Side chain swaps in a nanobody against an archaeal DUF460 protein

The target is a DUF460 domain-containing protein from Candidatus Woesearchaeota archaeon, possibly just one domain of it: MTGYRKQLIIGIDPGTTTAYAILSIDGQLITLKSSKQLKLDSIVRETHQEGIPLIVGTDRRKCPEMVSKFAAKTGATKAIPDYDLSGIEKNAVTKGFDAKNAHQKDALAAAFIAYKQYEALLKRIDKALIKEGKQELSEEVKSIVITKKISIKKAVNMIEESLPLVRSY

The starting nanobody, numbered straight along the chain rather than by an antibody scheme: QVQLQESGGGLVQAGGSLRLSCKASGIIFRDYLVTWYRQAPGKERELVALIFSESITNTVDSVKGRFTISRDNVQNTVYLEMNNLKPEDTAVYYCNAFRFGTGAEYWGQGTQVTVSS

In silico complex, binder last:
Amino acid sequence: MTGYRKQLIIGIDPGTTTAYAILSIDGQLITLKSSKQLKLDSIVRETHQEGIPLIVGTDRRKCPEMVSKFAAKTGATKAIPDYDLSGIEKNAVTKGFDAKNAHQKDALAAAFIAYKQYEALLKRIDKALIKEGKQELSEEVKSIVITKKISIKKAVNMIEESLPLVRSY
Amino acid sequence: QVQLQESGGGLVQAGGSLRLSCKASGIIFRDYLVTWYRQAPGKERELVALIFSESITNTVDSVKGRFTISRDNVQNTVYLEMNNLKPEDTAVYYCNAFRFGTGAEYWGQGTQVTVSS
């Protein structure tokens, strides 16, 4: 745990009943909840108890306002699908998960699609760091590459130039 | 031409193990939701396990802890490892691939699994 903070992928389905899903950066489900009139600040607060939101997703091509506000408030990168996910697609990918209602299914599907959009990049980062023997930088590199949209090499250089413990002595 | 080919079925004693394979041609499994279903005689086809990515997988409660789904993207193959098999696991097992966006869906022809008591 060299980054000191867990990176998260969030799916949000806003509405009268709002649902959210929290995944680890490896795609594992941590939290799946819904509530009537659930406020953005509550989602932000619970997310921060679990870690740092890196990516926030939706099941809609036109990004809902709550998802944009979550991204602005947390610094998470928005993962927007190229089209509205259909009910058939969302049901298919969430089968066998313990979603209590359709809103939770939608939020979970949004999170899984967001993970899928970044999966290849996340794996490429890990592969590059393994090759260099720098696996301990994994979460910081992922955060910088995704949020600043720079190369893996530049992200590693930025981190190593700023590490005070490495440079102290 | 898309083909899904299941293999690895057969007759096994209760408590035994089998590994089913589903090999695809004409599509790349990495881009698909892949699901194993099973159908026992006189029963409806039921979901057993799914894989959306190497890390996003699920199995139904009746087989949880006994069955594991996995994918090899180089060989374009999805596996179902079945351990501690029970007579109620007897069924024809089908591989299904479903693509988001297009709705494309493909089925294999199935492989028989028979678990003797």
């Amino acid at each position: 745990m060299t980054g000191y903070r867990k990176q998260l992928i969030i799916g949000i389905d806003p509405g009268t009943t709002t649902a959210y899903a929290i995944l680890s950066i490896d795609g594992q489900l941590i939290t799946l909840k819904s509530s009537k009139q659930l406020k953005l600040d509550s989602i932000v607060r619970e997310t921060h108890q679990e870690g740092i939101p890196l990516i926030v997703g939706t099941d809609r091509r036109k990004c809902p306002e709550m998802v944009s506000k979550f991204a602005a408030k947390t610094g998470a990168t928005k993962a927007i699908p190229d089209y509205d996910l259909s009910g058939i697609e969302k049901n298919a990918v969430t089968k066998g998960f313990d979603a209590k209602n359709a809103h939770q299914k939608d939020a979970l599907a949004a999170a899984f699609i967001a993970y899928k959009q970044y999966e290849a990049l996340l794996k490429r980062i890990d592969k590059a760091l393994i090759k260099e023997g720098k696996q301990e930088l994994s979460e910081e590199v992922k955060s910088i590459v995704i949020t600043k949209k720079i190369s893996i090499k530049k992200a590693v250089n930025m981190i190593e130039e700023s590490l005070p413990l490495v440079r102290s002595y | 031409q898309v083909q899904l080919q299941e293999s690895g079925g057969g007759l096994v004693q209760a408590g035994g193990s089998l590994r089913l394979s589903c090999k695809a041609s004409g599509i790349i499994f990495r881009d698909y939701l892949v699901t194993w279903y099973r159908q026992a005689p006189g029963k409806e086809r039921e979901l057993v396990a799914l894989i959306f990515s190497e890390s996003i997988t699920n199995t139904v409660d009746s087989v949880k802890g006994r069955f594991t789904i996995s994918r090899d993207n180089v060989q374009n193959t999805v596996y179902l490892e079945m351990n501690n098999l029970k007579p109620e696991d007897t069924a024809v097992y089908y591989c299904n691939a479903f693509r988001f966006g297009t709705g494309a869906e493909y089925w294999g022809q199935g492989t028989q699994v028979t678990v003797s008591s």

All structures and outcomes here are computed predictions, and none has been tested at the bench.

The first variant combines R30->S in CDR1 with F100->M in CDR3. The binder's R30 makes a backbone hydrogen bond to target K116, while its F100 rests against target E89, V93 and I113. Set against the starting design, this variant is a weaker predicted binder. Serine keeps the backbone bond and methionine reaches the same three residues, though binder N58 loses its hydrogen bond to target K95 and its packing against G96. A flexible methionine may fill the site less well than a rigid ring, but the two swaps can't be separated. The start remains the working design.

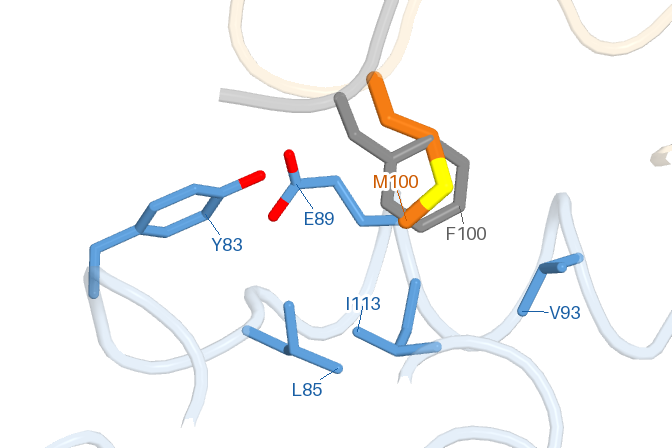
F100->M near target Y83, L85, E89, V93 and I113, with the old side chain in gray, the new one in orange and target residues in blue. Throughout, dashed lines are the polar contacts of just the one model drawn; the text counts only contacts that most of the models share.

Next is F29->L, at a CDR1 position with no lasting contact with the target. Here, predicted binding gets worse. Leucine doesn't reach the target either, and the same two N58 contacts disappear. Position 29 often tucks into the body of a nanobody, so the phenylalanine may support the loop from behind, but the contacts don't settle it.

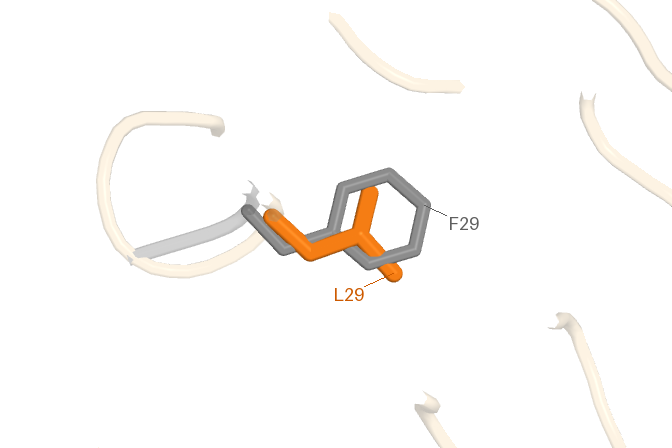
F29->L, with no target residue near enough to draw.

F98->I changes a CDR3 ring that lies against I88 and E89 on a target helix. The computed effect on binding is unfavorable. Isoleucine gives up both contacts and only grazes target A92. It is still hydrophobic, so the likely trouble is shape: a short, branched side chain can't cover the same stretch of helix.

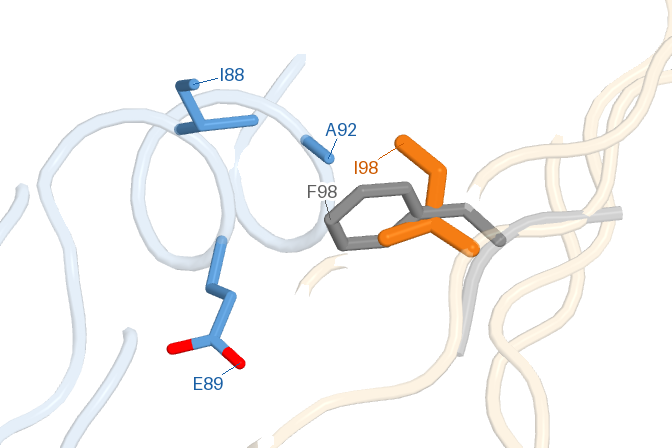
F98->I beside target I88, E89 and A92.

Another variant pairs L50->F with G101->A. L50, in CDR2, leans on target K95, and G101, in CDR3, hydrogen bonds through its backbone to target Y83 and E89. The pair is predicted to leave the nanobody far less able to bind. The model no longer places it reliably on the target, so there are no new contacts to read. Both swaps add bulk at existing contacts, and crowding at either could be responsible.

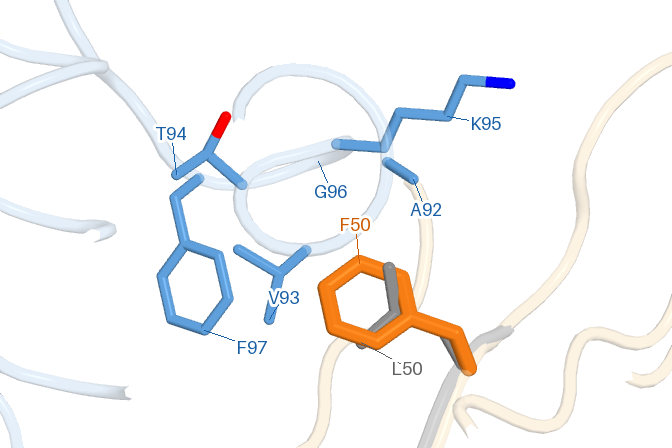
L50->F overlaid on the earlier design's pose, with target A92, V93, T94, K95, G96 and F97.

I56->S alters a CDR2 residue that sits against the rings of target F112 and Y115. This swap is expected to weaken binding severely, and no dependable pose comes out. Serine is small and polar and would leave much of that aromatic surface uncovered, which suggests that hydrophobic packing here is one of the main anchors.

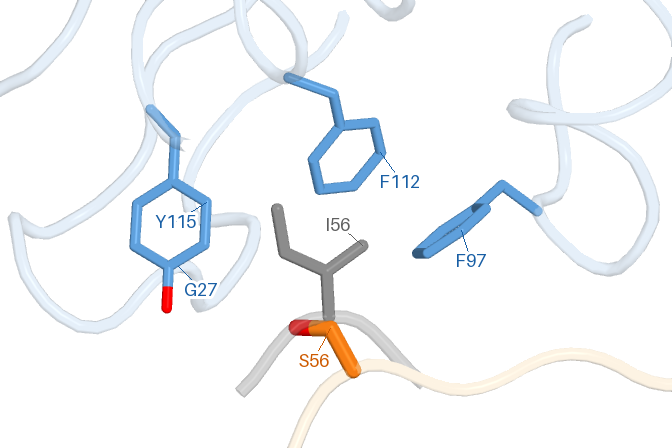
I56->S among target G27, F97, F112 and Y115.

G101->N changes, on its own, the glycine whose backbone bonds to target Y83 and E89. One would expect this variant to bind far more weakly than the working design, and its position on the target is uncertain. Glycine allows close approach and backbone angles that other residues find costly. Any side chain here may disturb those bonds, which would fit the alanine variant too.

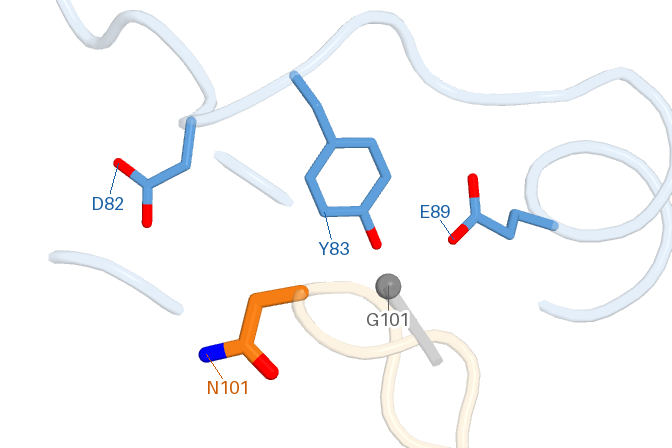
G101->N near target D82, Y83 and E89.

N58->F takes out a CDR2 asparagine that hydrogen bonds to the backbone of target K95 and G96 and nestles against G96 and F97. Against the working design, this is a much weaker predicted binder, with no settled binding mode. An aromatic neighbor might sound attractive for target F97, but phenylalanine can't make the amide's hydrogen bonds and is probably too large to sit so close to the loop.

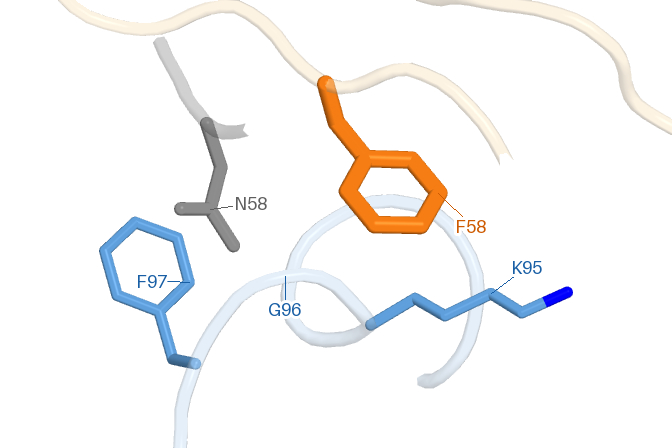
N58->F at target K95, G96 and F97.

With S55->R, the CDR2 residue being replaced hydrogen bonds to the backbone of target D26 and uses its own backbone to bond to target Q28. Predicted binding gets much worse, and the model can't dock the variant convincingly. Target D26 is acidic, but the existing bond goes to its main chain. A short hydroxyl suits that close approach, whereas arginine likely doesn't fit.

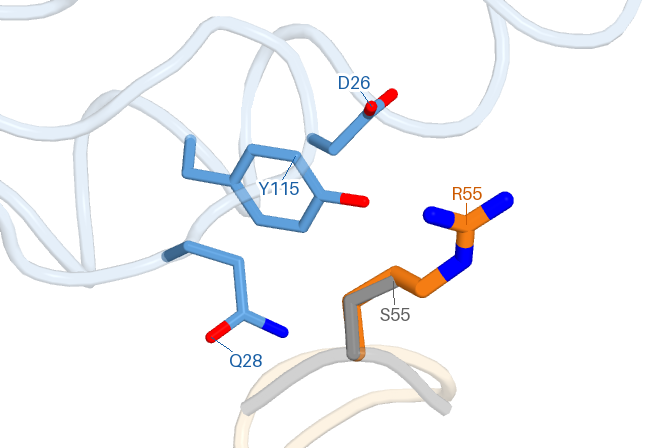
S55->R next to target D26, Q28 and Y115.

L33->F enlarges the CDR1 side chain that meets target A92. The modelled effect on binding is strongly unfavorable, leaving no trustworthy pose. Since alanine is so small, a residue touching it is already near the helix backbone, and a ring may push the two proteins apart.

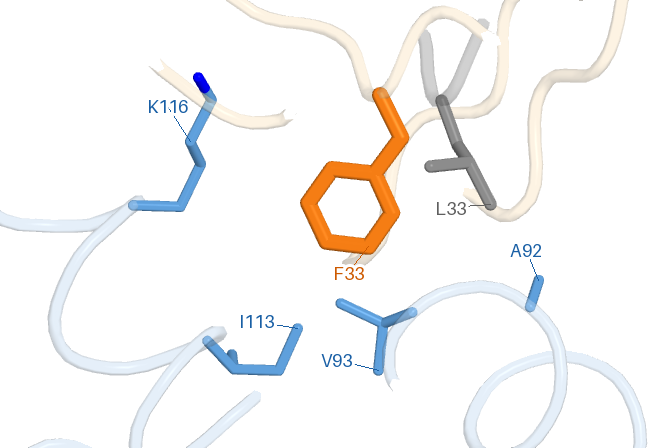
L33->F with target A92, V93, I113 and K116.

S53->Y then comes together with S55->R. Binder S53 only brushes target Y115, K116 and E119, while S55 bonds to the target loop at D26 and Q28. This combination is predicted to leave the nanobody much less able to bind, again without a clear pose. The arginine has that effect alone, so we learn only that tyrosine doesn't rescue it.

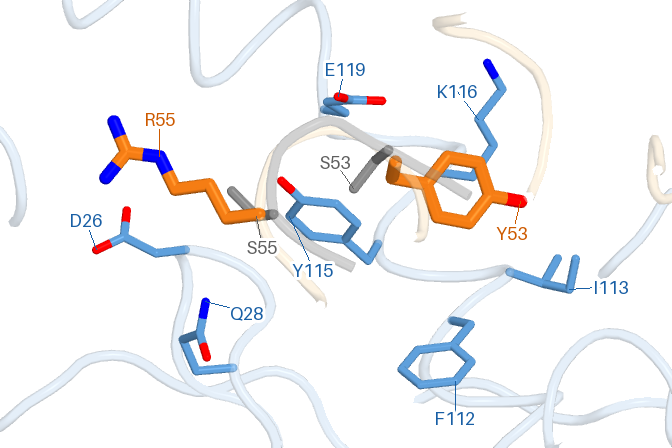
S53->Y and S55->R with target D26, Q28, F112, I113, Y115, K116 and E119.

R30->D and R99->E turn two positive charges negative. R30 has its backbone bond to target K116, and R99, in CDR3, has no consistent target contact. Together they are expected to improve binding. D30 keeps the backbone bond and adds a salt bridge to K116, although it also sits near the like-charged target E119. E99 makes no steady contact.

Facing a lysine with an acid is a plausible reason, particularly as binder R71 is also near K116. Still, neither swap is tested alone, and E99 could contribute through overall charge or loop shape. Binder F98 now reaches target A92, and N58 loses its K95 bond and G96 packing, but the first two variants show the same shifts, so they don't explain the gain. Both swaps go into the working design.

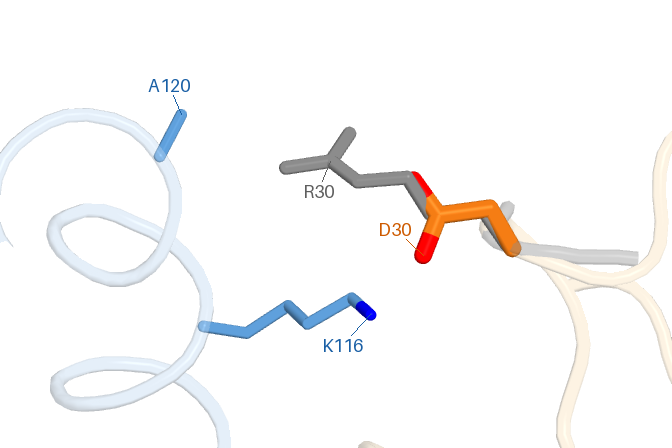
R30->D near target K116 and A120.

On that background come F52->Y and S53->H in CDR2. F52 is surrounded by target V93, F112, I113 and K116, with a backbone bond to K116, and S53 lightly touches target Y115, K116 and E119. One would expect this variant to bind much more weakly than the new working design, and it has no reliable placement. Tyrosine could be forcing a hydroxyl into a hydrophobic pocket, or histidine could be crowding the helix.

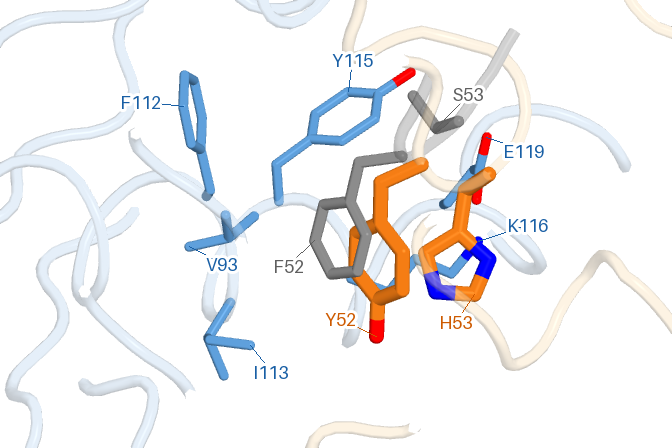
F52->Y and S53->H superimposed on the earlier design's pose, with target V93, F112, I113, Y115, K116 and E119.

F52->E with N58->D replaces that same ring, along with the asparagine that now bonds to the backbone of target G96 and touches F97. Compared with the working design, this is a far weaker predicted binder, and the pose is unresolved. Glutamate would bury a charge among hydrophobic residues, and aspartate can't donate a hydrogen bond as an amide can. Either could be enough, so adding acid is no general recipe here.

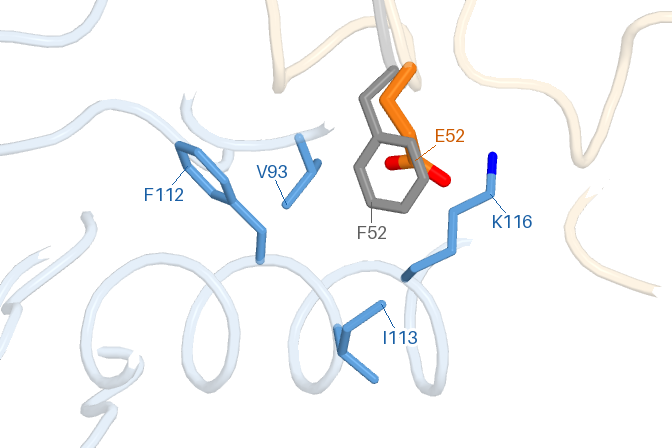
F52->E placed on the earlier design's pose, among target V93, F112, I113 and K116.

N58->G and G101->Y alter the contacts with target G96 and F97 and with target Y83 and E89, respectively. For this pair, predicted binding gets much worse, with no credible complex to inspect. One swap deletes the amide and the other puts a large ring where glycine seems to be needed. That agrees with the single swaps at both positions, without showing which matters more.

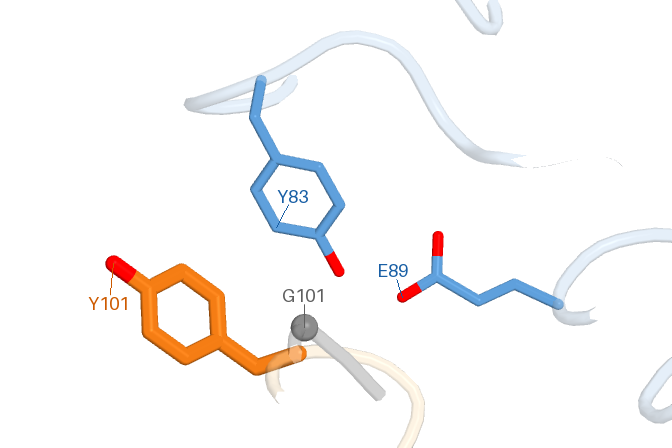
G101->Y overlaid on the earlier design's pose, beside target Y83 and E89.

I56->P is paired with N58->S. In the working design I56 lies against target G27, F112 and Y115, and N58 holds the target loop at G96 and F97. The computed effect on binding is heavily unfavorable, and no firm pose emerges. Proline constrains the backbone and offers less hydrophobic reach, while serine may be too short to stand in for asparagine. Their separate costs are unknown.

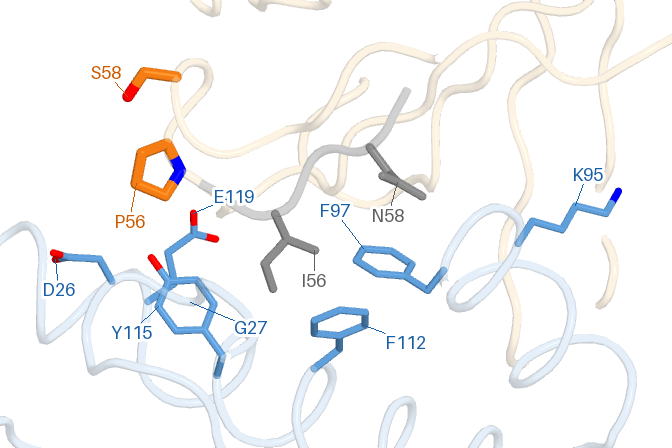
I56->P and N58->S mapped onto the earlier design's pose, with target D26, G27, K95, F97, F112, Y115 and E119.

F98->W enlarges the ring covering target I88, E89 and A92. The swap is predicted to leave the nanobody far less able to bind, and the model can't settle on where it sits. The indole is probably too big for the space. Taken with the isoleucine result, this points to a site that suits a single flat ring.

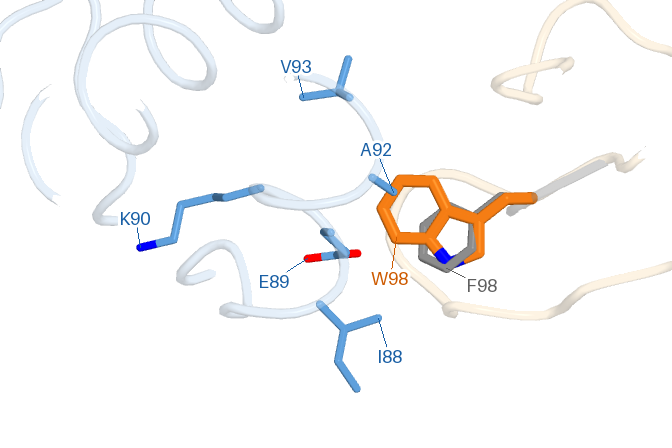
F98->W set on the earlier design's pose, with target I88, E89, K90, A92 and V93.

L50->D and S53->W change the leucine against target K95 and the serine skimming target Y115, K116 and E119. They are expected to weaken binding greatly, and no convincing pose is found. An acid beside lysine sounds reasonable, but leucine probably packs on the lysine's hydrocarbon stem, which aspartate would do poorly. Tryptophan may also collide with the helix, and the pairing leaves the cause open.

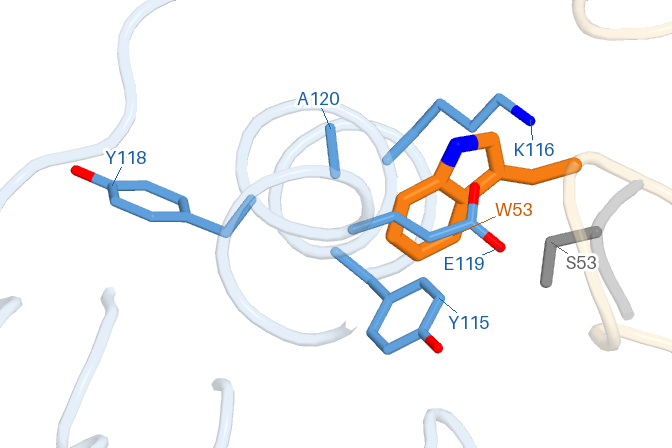
S53->W superimposed on the earlier design's pose, with target Y115, K116, Y118, E119 and A120.

G103->L adds a side chain at a CDR3 position with no regular target contact. One would expect this variant to bind more tightly than the working design. The leucine settles against target I88 and E89, which binder F98 also touches. It likely extends that hydrophobic contact into free space without displacing anything important. Unlike G101, this glycine has no steady bonds to the target to lose. The swap is kept.

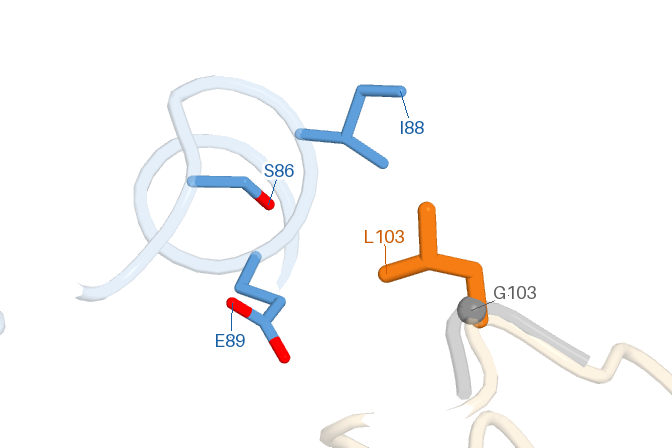
G103->L near target S86, I88 and E89.

The best design overall carries R30->D, R99->E and G103->L, and is predicted to bind far better than the start, with a confidently modelled interface: QVQLQESGGGLVQAGGSLRLSCKASGIIFDDYLVTWYRQAPGKERELVALIFSESITNTVDSVKGRFTISRDNVQNTVYLEMNNLKPEDTAVYYCNAFEFGTLAEYWGQGTQVTVSS

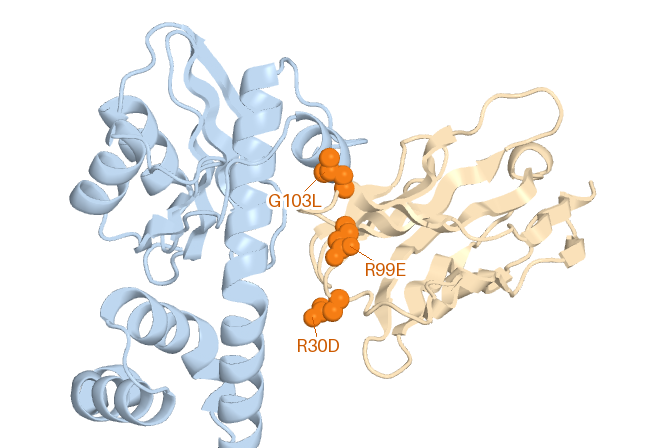
The whole final complex, with the target in pale blue, the nanobody in pale orange and the side chains that differ from the start as orange spheres.

For this target, the predictions favor closely fitted hydrophobic side chains on the helices. That means phenylalanine at binder 52 against target V93, F112 and I113, isoleucine at 56 against target F112 and Y115, and leucine at 33 against target A92. In CDR3 they favor F98 and L103 over target I88 and E89, with F100 alongside. The evidence for F52 and F100 comes from their contacts and from paired swaps only.

At the target's loops, the predictions favor small residues that can hydrogen bond at close range: binder S55 at target D26 and Q28, N58 at target G96, and G101 at target Y83 and E89. Binder Y37, L47 and L50 gather around target K95, and in the final model binder S53 bonds to target E119 while E54 pairs with target K123. An acid at binder 30 complements target K116, though its predicted benefit is seen only together with E99.

The predictions argue against extra bulk at binder 33, 55, 58, 98 and 101, against a small polar residue at 56, and against trimming F98 or even the non-contacting F29. Large residues at 53 and replacements at 50 or 52 also look risky, though none is tested alone. The one place where added size helps predicted binding is position 103, a previously unused spot beside an existing hydrophobic contact.